Binder design against large ribosomal subunit protein uL6

Target, large ribosomal subunit protein uL6: MSRIGRMPIKIPPDVKITIEGNTVRVEGPKGRLEREIPANTKLVVENGRAVIEKAGEEKPGTAMLGLTRTLVANMVDGVTKGFQRNLELTGVGYRASLQGRKLVMTLGYSHPVEYEPPADIEIEVPAVTRIIIRGADKEKVGRVAAKIRSFRSPEPYKGKGVRYEGEKIRLKAGKAGLKKR

Starting minibinder: GPDPIIEFYKGGLDAFRQAFKDLMENYEENPEDYSPELQEDIEEIRRFAEDDFDGFRRQIMRRREELRRQ

Computed backbone of the complex, before any changes:
Amino acid sequence: MSRIGRMPIKIPPDVKITIEGNTVRVEGPKGRLEREIPANTKLVVENGRAVIEKAGEEKPGTAMLGLTRTLVANMVDGVTKGFQRNLELTGVGYRASLQGRKLVMTLGYSHPVEYEPPADIEIEVPAVTRIIIRGADKEKVGRVAAKIRSFRSPEPYKGKGVRYEGEKIRLKAGKAGLKKR
Amino acid sequence: GPDPIIEFYKGGLDAFRQAFKDLMENYEENPEDYSPELQEDIEEIRRFAEDDFDGFRRQIMRRREELRRQ
Repeated sequence: MSRIGRMPIKIPPDVKITIEGNTVRVEGPKGRLEREIPANTKLVVENGRAVIEKAGEEKPGTAMLGLTRTLVANMVDGVTKGFQRNLELTGVGYRASLQGRKLVMTLGYSHPVEYEPPADIEIEVPAVTRIIIRGADKEKVGRVAAKIRSFRSPEPYKGKGVRYEGEKIRLKAGKAGLKKR
Repeated sequence: GPDPIIEFYKGGLDAFRQAFKDLMENYEENPEDYSPELQEDIEEIRRFAEDDFDGFRRQIMRRREELRRQ
């Protein structure tokens, strides 16, 4: 059995990987990504595969190799398939729309909530209750989605708010008022 | 404004945090794909994450300090 860090990463033919020192650049149809990898690791590319190896005299732990491998695999997937997160709005009168690239939401506050995404993140609103966040950078897609959800997190009684698609919200039953004895 | 060198290296640490989350999620969703040896890797990775990836964070900060001295 190979360890996680030694598992090869398949490199699709439309992906180019460039390594300068500890900086890895990955280019593909959906964009370009650049990341620093740990100083005691290196990426070796051959035969359409990339493998993480130790570099220098300091030994990296198994954890470092495994995480570096996963990092680079995410970069390859990002520039080829892309990443997306889907959000849903639940609640009467809660809705989303786009004003250019800016997301505008009605979430029950006294004012609309506006959010401008980073240049490398695209937001779509295919329905007034659905938001799609897309990009090549998986961490950034996740961060943008979490930020948008944070504007009105689901409340515990009817689940009103912004949620990830398929997110299970544990709802509380309404509690009758306490009676003094 | 944000320091471009700091923003570049900070992006790398955030990407490692995302890689950790993805690996744990894959393990939780597909435990049958992980041999006992790979499960030992998972436990080592969890311990590394408890230190907030301290070794890599120190590498980033040292490189930032070296660049600022020039």

All structures and binding effects described here were predicted by computation, and none was measured in an experiment.

1. The first trial made the binder edits F16->Y/L38->M/R63->D. F16 had rested on target P38, L67, T68 and L71, L38 on target R3 and I4, and R63 had formed a salt bridge with target E36. The variant ranked far higher than the start and became the incumbent. Y16 hydrogen-bonded to target T68, M38 lay against target I4 and M7, and D63 made little contact. Better fit at 16 or 38 may have outweighed the lost salt bridge.

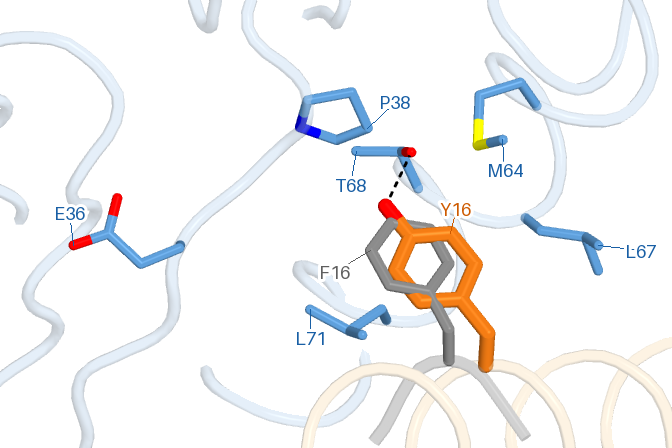
F16->Y among target P38, M64, L67, T68 and L71, with the old side chain gray, the new one orange and target residues blue. Here and below, any dashes link polar atoms that lie close in one sampled model; the text goes by what most predictions agree on, which may be fewer bonds.

2. Next came Q18->F/M38->L/D52->L. Q18 had touched target K138 and E139, M38 had touched target I4 and M7, and D52 had no steady partner. Predicted affinity fell sharply, and the incumbent stayed. The binder could not be placed reliably, so contacts offered no explanation.

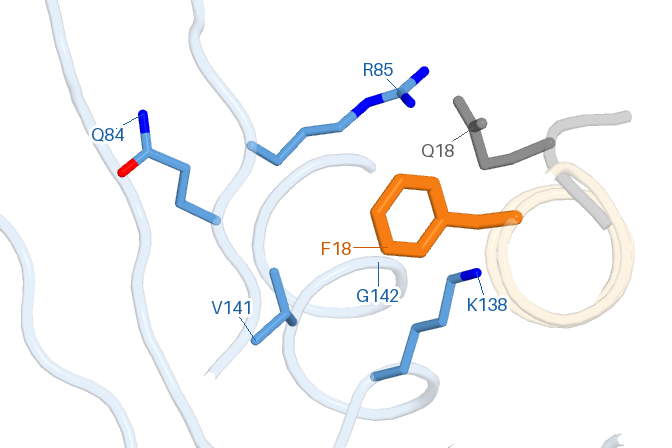
Q18->F with target Q84, R85, K138, V141 and G142.

3. In G12->L/Q18->F/F48->E, G12 had grazed target R35, Q18 had met target K138 and E139, and F48 had covered target A63, M64 and L67. This design ranked higher and was carried forward. L12 reached target P38, F18 kept the glutamine's partners, and E48 only brushed target A63. Added nonpolar contact along the binder's first helix probably helped, and F18 was evidently tolerable in this combination.

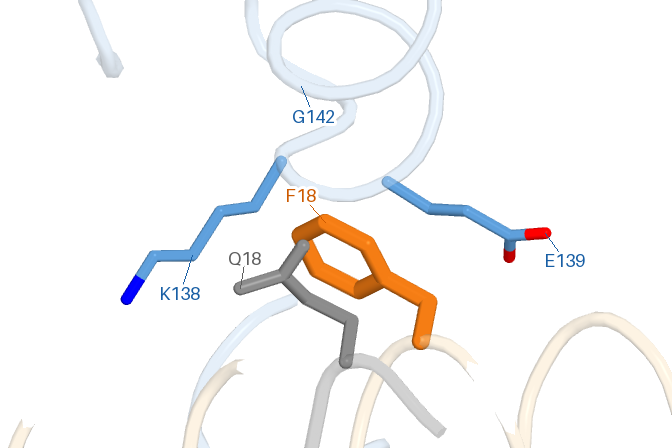
Q18->F beside target K138, E139 and G142.

4. The edits F18->Y/F56->V/Q59->N changed residues that had contacted, respectively, target K138 and E139; target A63, M64 and L67; and target E58, K59 and M64. They were predicted to diminish binding greatly and were dropped. No dependable pose emerged, leaving the cause open.

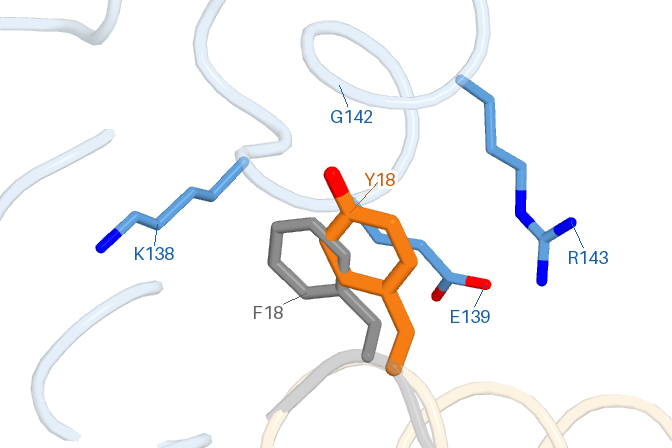
F18->Y near target K138, E139, G142 and R143.

5. Before A15->S/Y16->L/I60->G, A15 had touched target L71, while Y16 had lain on target P38, L67 and L71 and hydrogen-bonded to T68. Binder I60 had no lasting contact. Predicted affinity rose, giving a new incumbent. S15 added hydrogen bonds to target R35 and E139, and L16 met target M64, L67 and L71. A small hydroxyl plausibly suited the gap between two charged side chains, though its effect was not isolated.

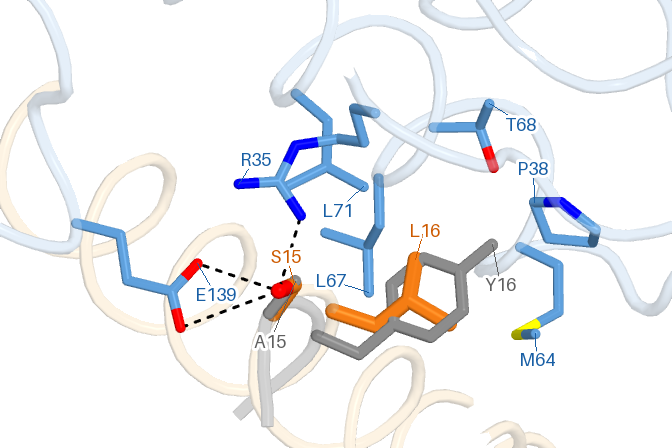
Y16->L/A15->S with target R35, M64, L67, L71 and E139.

6. This trial combined D14->E/S15->M/D41->E. D14 had skirted target E139 and R143, S15 had bridged target R35 and E139, and D41 had hydrogen-bonded to the target backbone at R3 and I4. The variant ranked far lower and was set aside. E14 paired with target R143 and E41 kept the backbone bonds, but M15 lost both of serine's hydrogen bonds. Binder positions 15, 16 and 19 all left target L71, suggesting that methionine crowded the site.

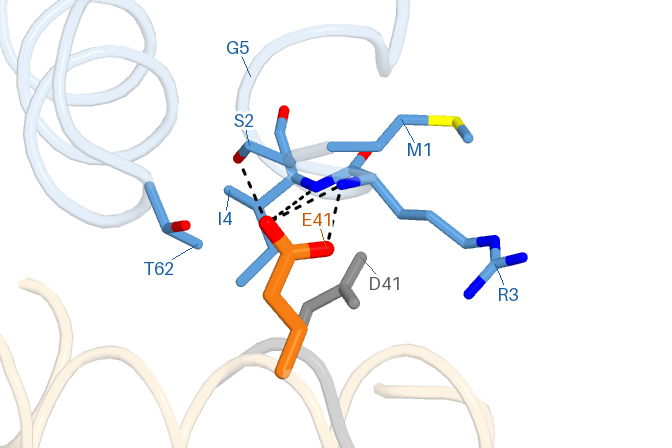
D41->E beside target S2, R3, I4 and T62.

7. For L16->F/D52->L/G60->I, the old L16 had contacted target M64, L67 and L71, D52 had hydrogen-bonded to the target backbone at T62 and A63, and G60 had no regular partner. The edits were predicted to boost binding slightly and were kept. F16 additionally reached target P38 and T68, L52 covered target A63 and M64, and binder E44 and E48 gained hydrogen bonds to target T62. Broader hydrophobic packing may account for the small gain.

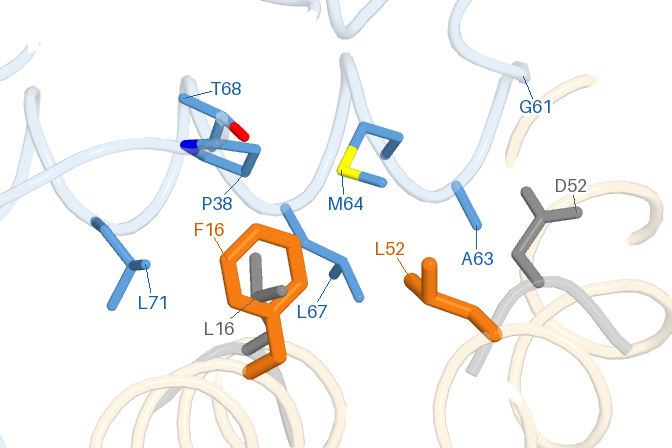
L16->F/D52->L with target P38, A63, M64, L67, T68 and L71.

8. In F8->K/A19->T/E44->Y, F8 had leaned on target E36, A19 had sat against target L67, T70 and L71, and E44 had hydrogen-bonded to target T62. The design ranked lower, so the incumbent remained. All three positions kept their neighbors, but Y44 lacked the hydrogen bond and binder F16 lost target L71. The missing bond, or threonine's extra bulk in a close-packed spot, could have been responsible.

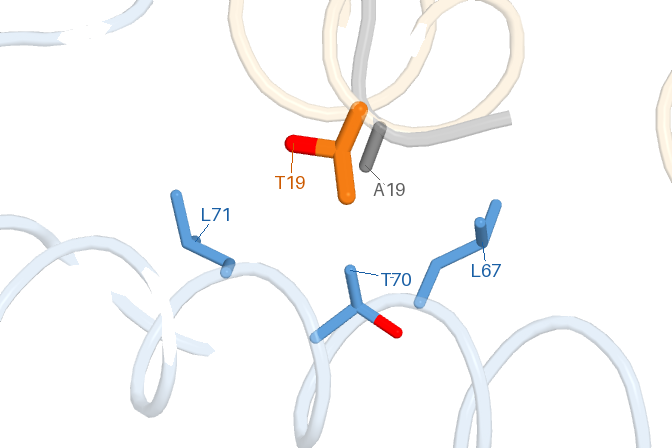
A19->T against target L67, T70 and L71.

9. M38->Y/D41->W/E44->H altered the binder's second helix, where M38 had touched target I4 and M7, D41 had bonded to the backbone of target I4, and E44 to target T62. Predicted affinity fell, and the edits were discarded. H44 preserved its hydrogen bond, but Y38 lost target M7 and W41 traded the backbone bond for a bond to target S2. Two large rings perhaps fitted poorly around target I4.

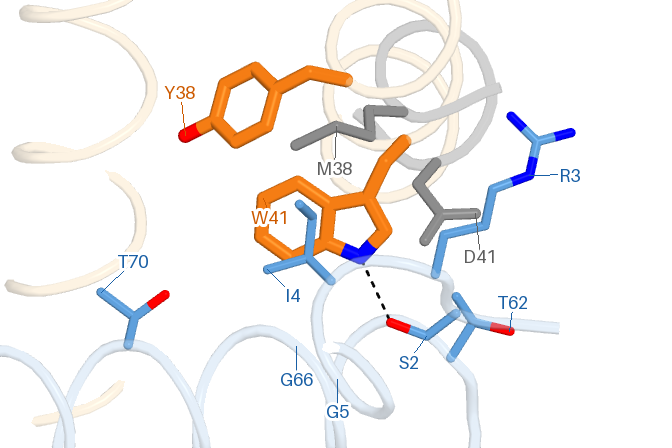
D41->W/M38->Y around target S2, R3, I4 and G66.

10. The next set was D22->T/D41->E/I45->M. D22 had made a salt bridge to target K138 and a hydrogen bond to N74, D41 had engaged target R3, I4 and T62, and I45 had nestled against target T62, A63 and L67. The variant ranked far below the incumbent. T22 touched only target T70, M45 only target L67, and E41 left target T62 while gaining S2. Lost polar anchoring and thinner packing were both plausible causes.

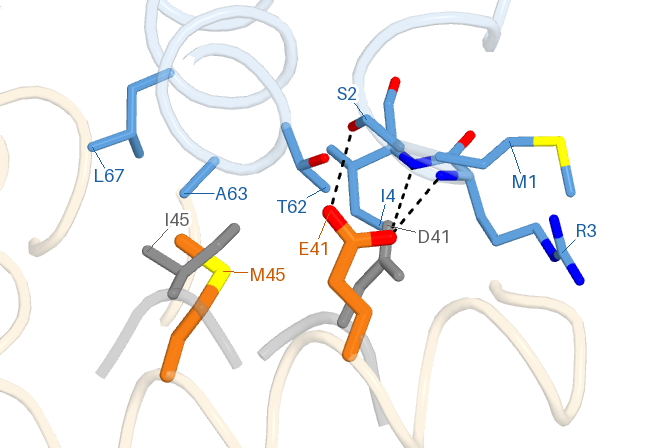
D41->E/I45->M with target S2, R3, I4, T62, A63 and L67.

11. Ahead of S15->M/M38->D/D41->E, S15 had linked target R35 and E139, M38 had covered target I4 and M7, and D41 had held the backbone of target I4. Predicted affinity fell steeply, and nothing was retained. M15 made no hydrogen bonds, D38 exchanged its packing for a salt bridge to target R3, and E41 added hydrogen bonds. The new polar contacts apparently could not replace what serine and methionine had supplied.

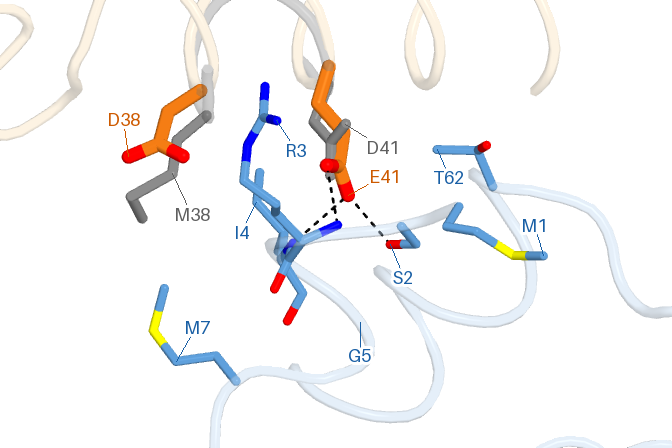
D41->E/M38->D near target S2, R3, I4, M7 and T62.

12. With F16->L/F18->K/D41->Q, the replaced residues were F16, which had spanned target P38, M64, L67, T68 and L71; F18, on target K138 and E139; and D41, on target R3, I4 and T62. The design ranked far lower and was not kept. Its placement was too uncertain for contacts to explain this. Leucine at 16 had served in an earlier incumbent, which pointed toward the other edits or the combination.

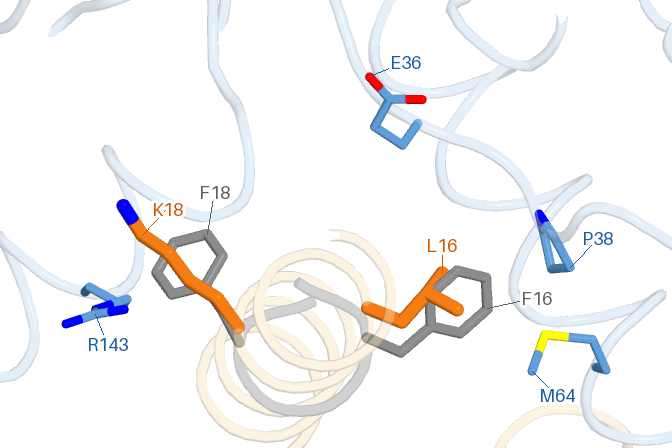
F16->L/F18->K with target E36, P38, M64 and R143.

13. In D14->R/F18->D/E37->L, D14 had only grazed target E139, F18 had lain across target K138 and E139, and E37 had no stable contact. The set was predicted to diminish binding, and the incumbent stood. L37 reached target M1, but R14 sat near target R143 and D18 near target E139. Repulsion within these like-charged pairs was a likely cost, along with the loss of the ring's packing.

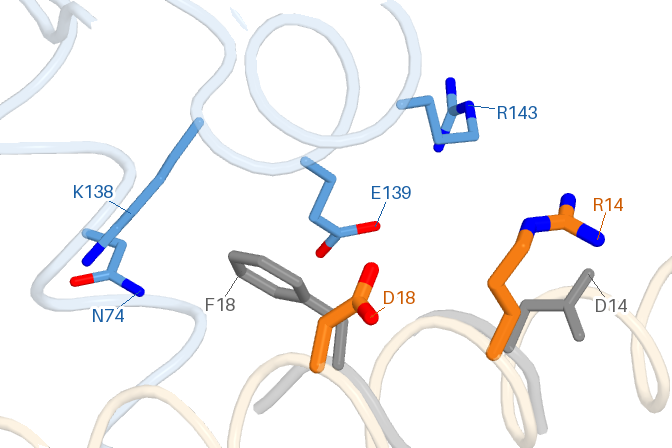
F18->D/D14->R beside target N74, K138, E139 and R143.

14. F20->Y/Q39->R/I45->E followed. F20 and I45 had both pressed on target L67, with I45 also meeting target T62 and A63, while Q39 had no consistent partner. Predicted affinity fell greatly, and the edits were abandoned. The binder shifted, leaving Y20 scarcely on target L67, E45 on target A63 alone and R39 still unengaged. Polar groups were probably ill suited to this hydrophobic surface.

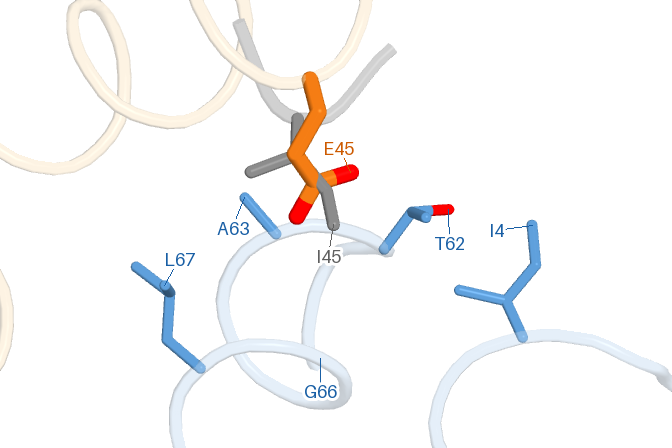
I45->E among target I4, T62, A63, G66 and L67.

15. Before F16->V/Y34->K/I45->F, F16 had filled the patch around target L67 and L71, the binder's loop residue Y34 had touched target I4, and I45 had met target T62, A63 and L67. The variant ranked far lower, leaving the incumbent in place. Without a trustworthy pose, the drop could not be traced to particular contacts.

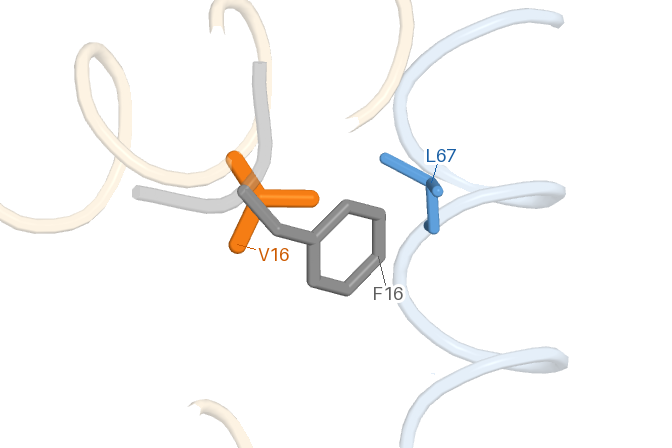
F16->V with target L67.

16. In F8->K/L12->W/F16->I, F8 had contacted target E36, L12 had brushed target E36 and P38, and F16 had covered target P38, M64, L67, T68 and L71. These edits were predicted to diminish binding severely and were not adopted. K8 had no steady contact, I16 kept only target L67, and W12 took over target P38, M64 and L71. A ring supplied from position 12 seemingly did not compensate for the reduced packing at 16.

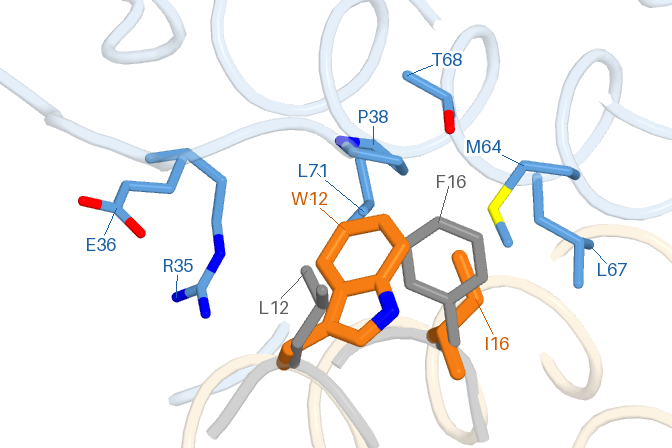
F16->I/L12->W with target P38, M64, L67, T68 and L71.

The best design overall came from trial 7 and ranked far higher than the start, with a confidently predicted interface. Its net edits were G12->L/A15->S/Q18->F/L38->M/F48->E/D52->L/R63->D.

Final sequence: GPDPIIEFYKGLLDSFRFAFKDLMENYEENPEDYSPEMQEDIEEIRREAEDLFDGFRRQIMRDREELRRQ

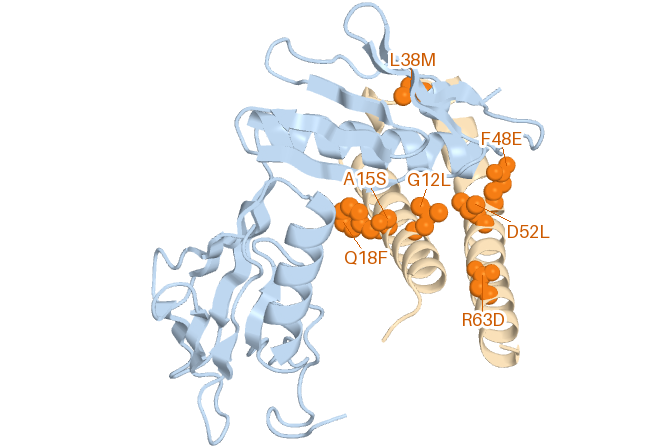
The final complex, with the target pale blue, the binder pale orange and side chains that differ from the start as orange spheres.

Because edits always came in groups, preferences at single positions remained inferences. The predictions favored a hydrophobic binder face over the target helix bearing A63, M64, L67 and L71. That face used phenylalanine at 16, where tyrosine and leucine were also tolerated, a small alanine at 19, and nonpolar F20, I45, L52 and F56. Binder Y34, M38 and I42 surrounded target I4, and binder F18 lay on target K138 and E139.

Around that core, the predictions favored well-placed polar groups: binder S15 between target R35 and E139, D22 at target N74 and K138, D41 on the backbone of target I4, and E44 and E48 at target T62. They disfavored combinations that enlarged binder positions 15 or 41, put valine or isoleucine at 16, replaced I45, placed a charge at 38, or set like charges beside target E139 and R143.